Biochemist: The target is a Rap1a immunity protein domain-containing protein from Gammaproteobacteria: MTRITSTLLFALLSTSAYAITEAQFESVRALGKLNGTALNCKYIDETRRMKRSLVSTVPKLRVIGEAFDQSTNDAFLEIISNRQPCPSESTLSQQVDHAIQALSTKFAETPTTLLPKP

The starting antibody Fv, numbered sequentially along each chain, is: VH: QVQLVQSGAEVRKPGASVTVSCKTSGYTFTDYSIVWVRQAPGQGLEWMGVIIIQYNLTYFAQKFKGRVTLTRDTSTSTVFMELSSLRSDDTAIYYCARSETNENKEHFKYGLDFWGQGTLVTVSS VL: DIVMTQSPLSLPVTPGEAASISCRSSQSVLDFWDYSKLDWYLQKPGQSPQLLIYLASERDTGVPHRFSGSGSGTEFTLKISRVEAEDVGVYYCMQFLFPYTFGQGTKVEIK

Computed backbone of the complex, before any changes:
């Protein structure tokens, strides 16, 4: 066990062992964007569905919540400032279905080198 | 001992840029985010943005988007806040503060538990 | 953005009296894991802000027990059971569902 070996292990562990992947962040942000739309259009059942999906799918990590919240806020503000019309609830529901499936897929993908933190 | 030490006071003219540094010590730099808050003379606290050190992710209050940049140097455990296109109403004390982002703690501590000493930035013609 | 409204904005007290500061949010600050993302800070004259309470009711390390936080959802209270001279300053609530926002502050001073 050399200092070089320890440094390399730390770097490998830092990049793969516990980090949330960009694909995982993007699946969370995709739900956040739809949540901003649902909030603006008052599609409350869709907002509830997305929150239940997050609670059951993602680890309880602050950075995931922050990515979702930021994406929700950005989408809401963009819709307001651009006066975007609401999609039909059925159109949004289909988009939410696809985003929930993508979330489940991305969070089921565990890197083979991932190690638990102590 | 946790410390956040900020760079010294700055004077700038309108239209210029300023960079304030926040050097941290006494804790694992990548386990925390650094939040920037300012306070105009006689006014309350105003959130500017946050950098999540582990992921190099940044989020900003809407009024500062396009003018504020947050960067990190992990080798020196230092965060830099750059504010560009300065206006006279940017005169304020600028604070950095840390907030925990590492989920390994059994207590979830979301607060800004340590703050820098503040950096006065004065923008005048 | 979630607007945080503090009341009162000025609170003169006599040392030894109790003090109570309210903070109301324009919408719920519960996240989807049911944490109330609400902090309380004290800024003493000439100092940086200091954390008192996080998650509505949790005292930070070293904060005297005379400080207590309560509330959930949209209405929150900070109480000081016996105000001491060193408690003077401006008290802020802050919510941290993005984007973060502060209340206007409550100035506590000795009358």
């Amino acid at each position: 066990m050399t200092r070089i070996t320890s440094t390399l292990l730390f770097a490998l562990l830092s990049t793969s062992a516990y980090a949330i992947t960009e694909a995982q962040f993007e699946s969370v942000r995709a739900l956040g964007k739809l949540n901003g739309t649902a909030l603006n259009c008052k599609y409350i059942d869709e907002t509830r569905r997305m929150k239940r999906s997050l609670v059951s799918t993602v680890p309880k990590l602050r950075v995931i919540g922050e990515a979702f919240d930021q994406s929700t806020n950005d989408a809401f503000l963009e819709i307001i400032s651009n006066r975007q019309p609401c999609p039909s609830e059925s159109t949004l529901s289909q988009q939410v279905d696809h985003a929930i499936q993508a979330l489940s897929t991305k969070f089921a993908e565990t890197p083979t080198t991932l190690l638990p933190k102590p | 001992q946790v410390q956040l030490v900020q760079s010294g006071a700055e004077v700038r003219k309108p239209g210029a840029s300023v960079t304030v540094s926040c050097k941290t010590s006494g804790y694992t730099f990548t386990d925390y985010s650094i939040v920037w808050v300012r306070q105009a003379p006689g006014q309350g606290l105003e959130w500017m943005g946050v950098i999540i050190i582990q992921y190099n992710l940044t989020y900003f209050a809407q009024k500062f988007k396009g003018r504020v940049t947050l960067t990190r140097d992990t080798s020196t455990s230092t965060v830099f806040m750059e504010l560009s296109s300065l206006r006279s109403d940017d005169t304020a004390i600028y604070y950095c503060a840390r907030s925990e982002t590492n989920e390994n703690k059994e207590h979830f501590k979301y607060g800004l538990d340590f703050w820098g000493q503040g950096t006065l930035v004065t923008v005048s013609s | 953005d979630i607007v945080m409204t503090q009341s009162p904005l000025s609170l003169p007290v006599t040392p030894g009296e109790a003090a109570s500061i309210s903070c109301r949010s324009s919408q719920s600050v519960l996240d989807f894991w049911d944490y109330s993302k609400l902090d309380w800070y004290l800024q003493k004259p000439g100092q940086s802000p200091q954390l008192l309470i996080y998650l509505a009711s949790e005292r930070d390390t070293g904060v005297p027990h005379r400080f207590s936080g309560s509330g959930s959802g949209t209405e929150f209270t900070l109480k000081i059971s016996r105000v001491e001279a060193e408690d003077v300053g401006v008290y802020y609530c802050m919510q941290f569902l993005f984007p973060y926002t502060f209340g206007q502050g409550t100035k506590v001073e000795i009358k």

Structural biologist: Every structure and effect on binding we discuss is computed, not measured.

Biochemist: The first trial combines heavy Y55->H, heavy N104->V and light Y35->R. What do the original residues touch?

Structural biologist: Heavy Y55 lies against target A19, I20, F25 and V63, hydrogen bonding to the I20 backbone. Heavy N104 grazes target Y18, and light Y35 hydrogen bonds to target K60. Predicted affinity falls sharply. No reliable pose emerges, so the cause is unclear.

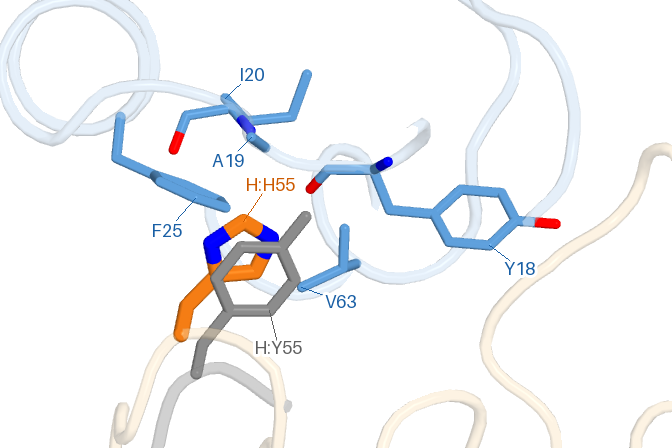
Heavy Y55->H near target I20, F25 and V63, with the old side chain gray, the new orange and target residues blue. Dashes in these pictures mark polar contacts in a single prediction; only those that persist from model to model count as bonds in the text.

Biochemist: What about heavy N104->V alone, beside target Y18?

Structural biologist: It is predicted to be neutral, so the start remains our reference. Valine makes no lasting contact. The previous loss probably comes from replacing one or both tyrosines.

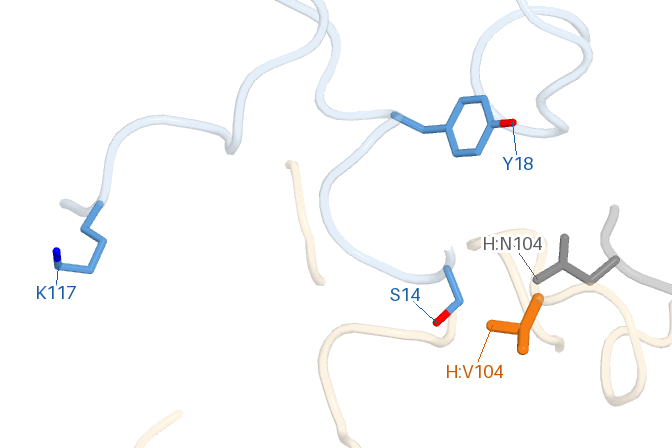
Heavy N104->V with target S14, Y18 and K117.

Biochemist: And heavy E103->M, where glutamate rests against target L61?

Structural biologist: It is predicted to be strongly deleterious. Methionine contacts target K60 instead. With target K60 and R62 nearby, losing a negative charge may be costly.

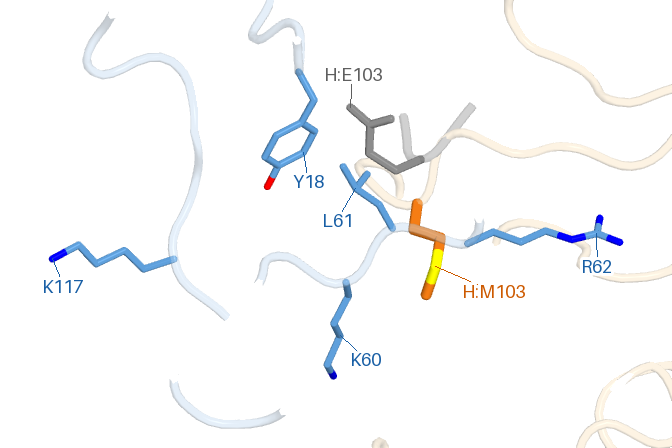
Heavy E103->M with target K60, L61 and R62.

Biochemist: What happens with heavy E100->D, heavy T101->D and light F32->L?

Structural biologist: Heavy E100 and T101 only brush target R62 and V63, respectively, while light F32 nestles among target K51, L54, V55 and F68. The trio is predicted to improve binding and becomes the reference. Heavy D100 hydrogen bonds through its backbone to target R62, and heavy D101 forms a salt bridge with that arginine. Light L32 keeps target L54 and F68. Engaging the arginine may explain the gain, though this trial cannot separate the mutations.

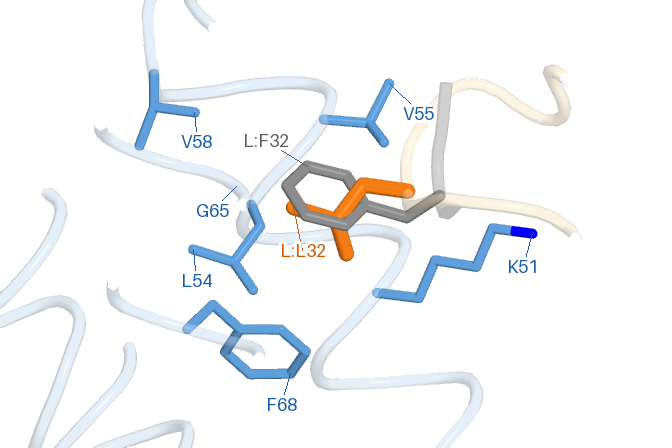
Light F32->L with target K51, L54, V55 and F68.

Biochemist: How about heavy Y55->E with light D31->G?

Structural biologist: The tyrosine covers target I20, F25 and V63, and the aspartate just reaches target K51. The pair is far inferior by the score, with no dependable pose. A charge may suit that hydrophobic patch poorly, but glycine could also loosen the light-chain loop.

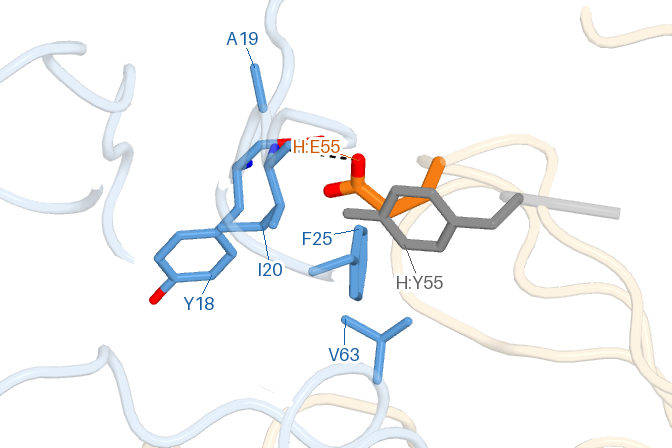
Heavy Y55->E with target I20, F25 and V63.

Biochemist: And light D31->Q with light F98->Q?

Structural biologist: Light D31 skims target K51, while light F98 lies along target D69, Q70 and N73. Predicted affinity falls steeply, and the binder cannot be placed with confidence. Losing the ring's broader contact is a plausible cause, but neither mutation is isolated.

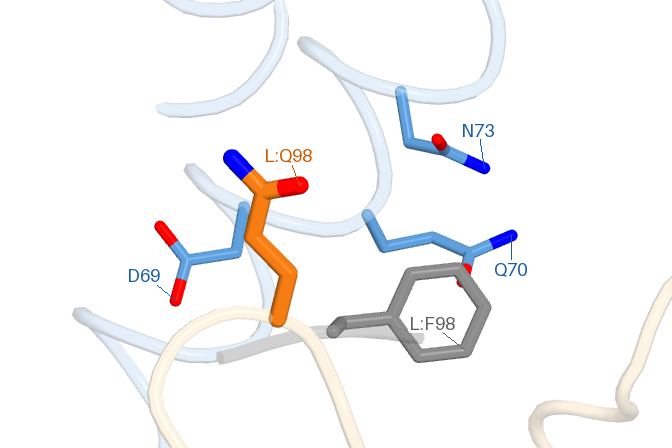
Light F98->Q, overlaid on the earlier pose, with target D69, Q70 and N73.

Biochemist: What of heavy T30->A, heavy Y55->F and light L32->W?

Structural biologist: Heavy T30 touches target P118, heavy Y55 holds the patch around target I20, and light L32 meets target L54 and F68. Together the mutations are predicted to impair binding severely. Without a trustworthy pose, the missing tyrosine hydroxyl and tryptophan's bulk are only suspects.

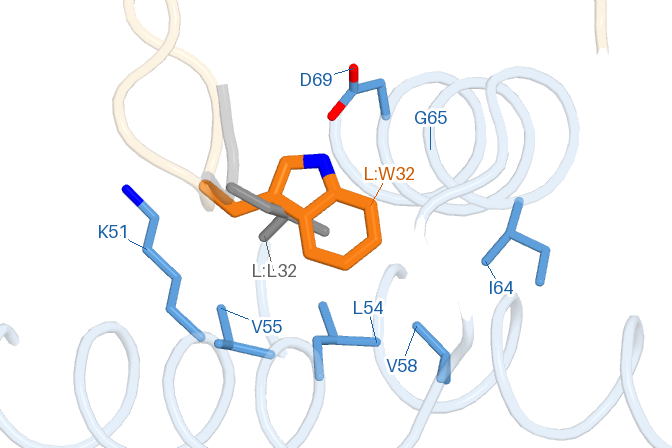
Light L32->W with target K51, L54 and V55.

Biochemist: Suppose the mutations are heavy T30->W, Y55->V and Y59->I?

Structural biologist: The originals contact target P118, the I20 patch and Q70, respectively. This set is predicted to be highly deleterious, and its pose is uncertain. Every replacement of heavy Y55 so far accompanies a large loss, suggesting the tyrosine matters, although other mutations always come along.

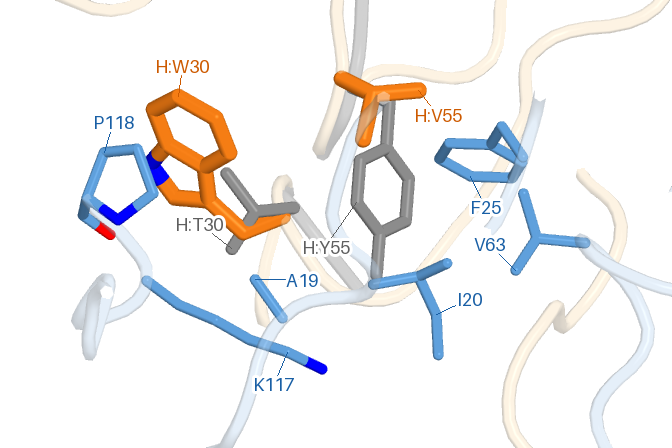
Heavy Y55->V and T30->W, overlaid on the earlier pose, with target I20, F25, V63 and P118.

Biochemist: What does heavy E103->L do at the contact with target L61?

Structural biologist: Predicted affinity falls. Like methionine, leucine settles against target K60. Heavy D101 gains a backbone hydrogen bond to target R62, apparently without compensating. Both replacements suggest this basic stretch prefers a carboxylate to a hydrophobic side chain.

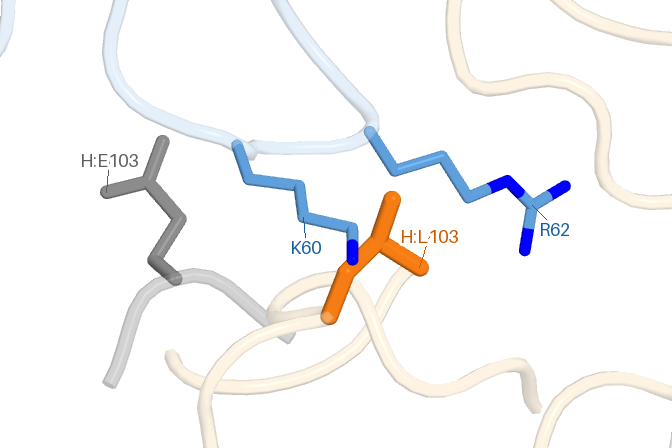
Heavy E103->L with target K60 and R62, the old binder overlaid on the new pose.

Biochemist: What about reverting with heavy D101->T and light L32->F? The aspartate pairs with target R62, and the leucine touches target L54 and F68.

Structural biologist: That is predicted to be neutral, so the reference keeps both residues. The salt bridge disappears, while phenylalanine additionally reaches target K51, V55 and G65, so the effects might cancel. This variant differs from the start only by heavy E100->D, which suggests that mutation can supply much of the earlier gain.

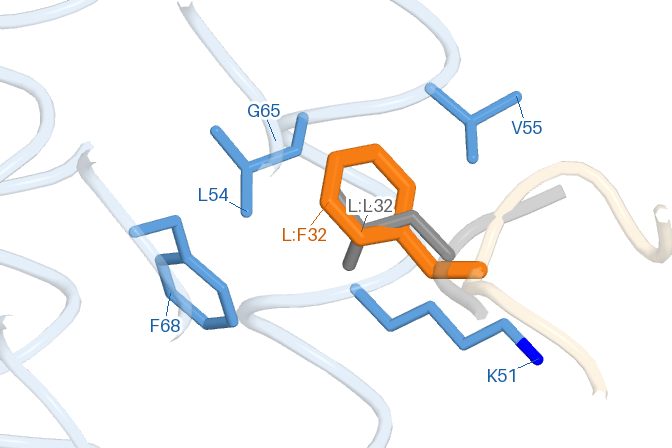
Light L32->F with target K51, L54, V55, G65 and F68.

Biochemist: Heavy I52 sits against target V63. How does I52->R fare?

Structural biologist: It is inferior by the score. Arginine forms a salt bridge with target E66 but also approaches target R62, which loses its hydrogen bond to light Y100. Repulsion between the positive charges probably outweighs the new pairing.

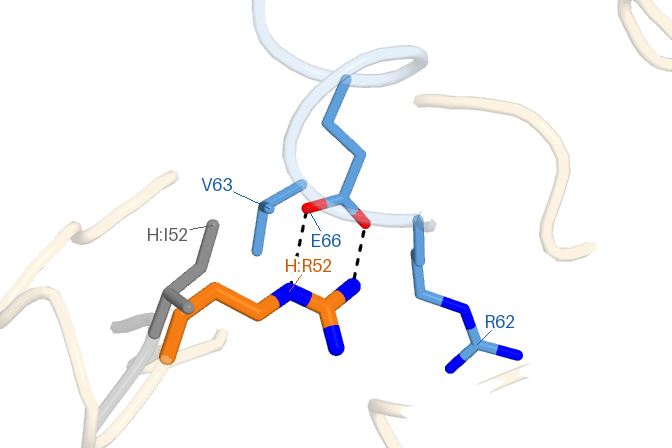
Heavy I52->R with target R62, V63 and E66.

Biochemist: And light F98->L, replacing the ring beside target D69, Q70 and N73?

Structural biologist: Predicted affinity rises, making this the reference. Leucine leans on target E66, and light W33 picks up target L61. A smaller hydrophobic side chain may let the neighboring loops seat more comfortably.

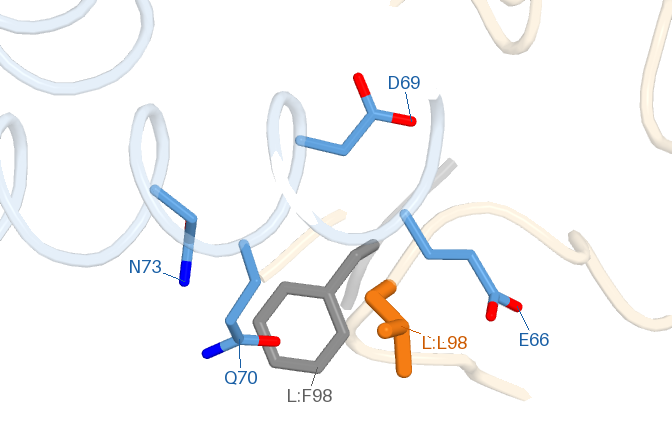
Light F98->L with target E66, D69, Q70 and N73.

Biochemist: Heavy L57 contacts target F25. What comes of L57->I?

Structural biologist: Predicted affinity is essentially unchanged, and leucine stays. Isoleucine meets the same ring, so either hydrophobic shape seems acceptable.

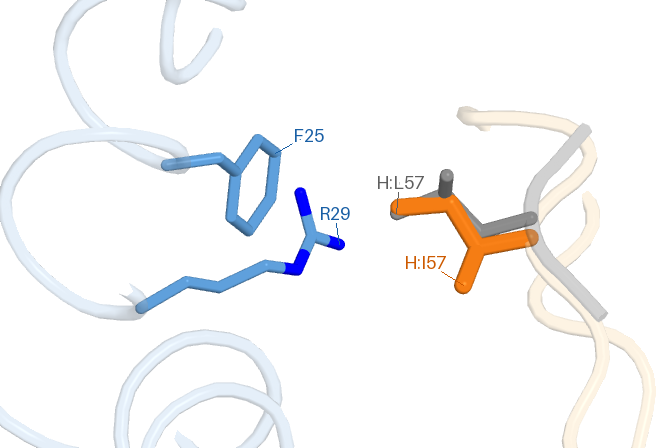
Heavy L57->I with target F25 and R29.

Biochemist: What about heavy S99->E with heavy D100->H?

Structural biologist: Both originals hydrogen bond to target R62, the aspartate through its backbone. The pair is predicted to impair binding greatly. Glutamate forms a salt bridge with target R62 but sits near target E66. Histidine hardly reaches the arginine, and heavy E103 loses its hold there too. Charge repulsion, a disturbed loop or both could be responsible.

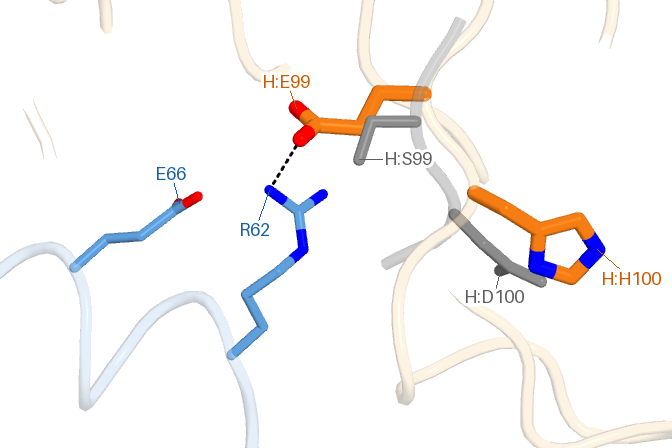
Heavy S99->E and D100->H with target R62 and E66.

Biochemist: And heavy S99->T with light L97->R?

Structural biologist: The serine hydrogen bonds to target R62, and the leucine grazes target D69. This combination is predicted to be beneficial and becomes the reference. Light R97 forms a salt bridge with target D69, while heavy T99 only brushes target R62, which also loses its bond to light Y100. The new charge pair is the likelier explanation, though neither mutation appears alone.

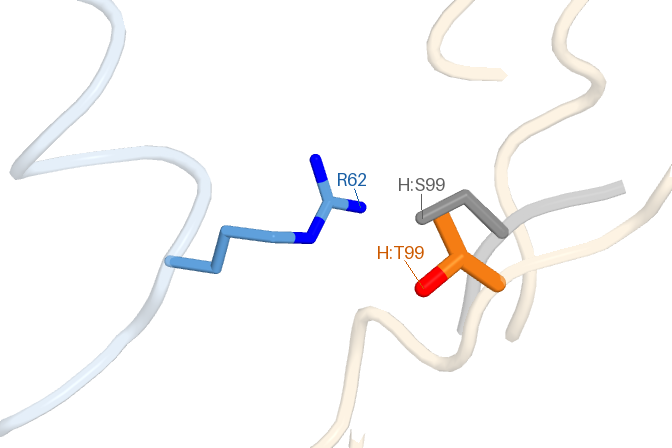
Heavy S99->T with target R62.

Biochemist: Which design is best overall?

Structural biologist: The one carrying heavy S99->T, E100->D and T101->D with light F32->L, L97->R and F98->L. It is far superior to the start by the score, with a confidently predicted interface: VH: QVQLVQSGAEVRKPGASVTVSCKTSGYTFTDYSIVWVRQAPGQGLEWMGVIIIQYNLTYFAQKFKGRVTLTRDTSTSTVFMELSSLRSDDTAIYYCARTDDNENKEHFKYGLDFWGQGTLVTVSS VL: DIVMTQSPLSLPVTPGEAASISCRSSQSVLDLWDYSKLDWYLQKPGQSPQLLIYLASERDTGVPHRFSGSGSGTEFTLKISRVEAEDVGVYYCMQFRLPYTFGQGTKVEIK

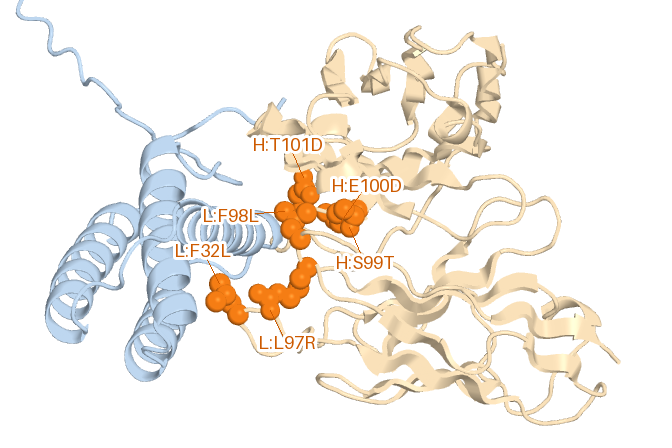
The final complex, with the target pale blue, the binder pale orange and side chains that differ from the start as orange spheres.

Biochemist: So what does this target want from a binder?

Structural biologist: The predictions favor an acidic heavy CDR3 around target R62, with aspartate at 100 and glutamate at 103. Heavy D101 adds a salt bridge but may be dispensable. They also favor keeping heavy Y55 against target I20 and F25, flanked by aliphatic residues at heavy 52 and 57.

On the light chain, they favor leucine or phenylalanine at 32 against target L54 and F68, leucine at 98, and probably arginine at 97 opposite target D69. Light W33 and Y35 supply aromatic contacts around target K60, though their individual importance is untested.

They disfavor hydrophobic replacements at heavy 103 and, apparently, charges that land near a like charge. Target R62 and E66 lie close together, so a side chain that pairs with one can repel the other.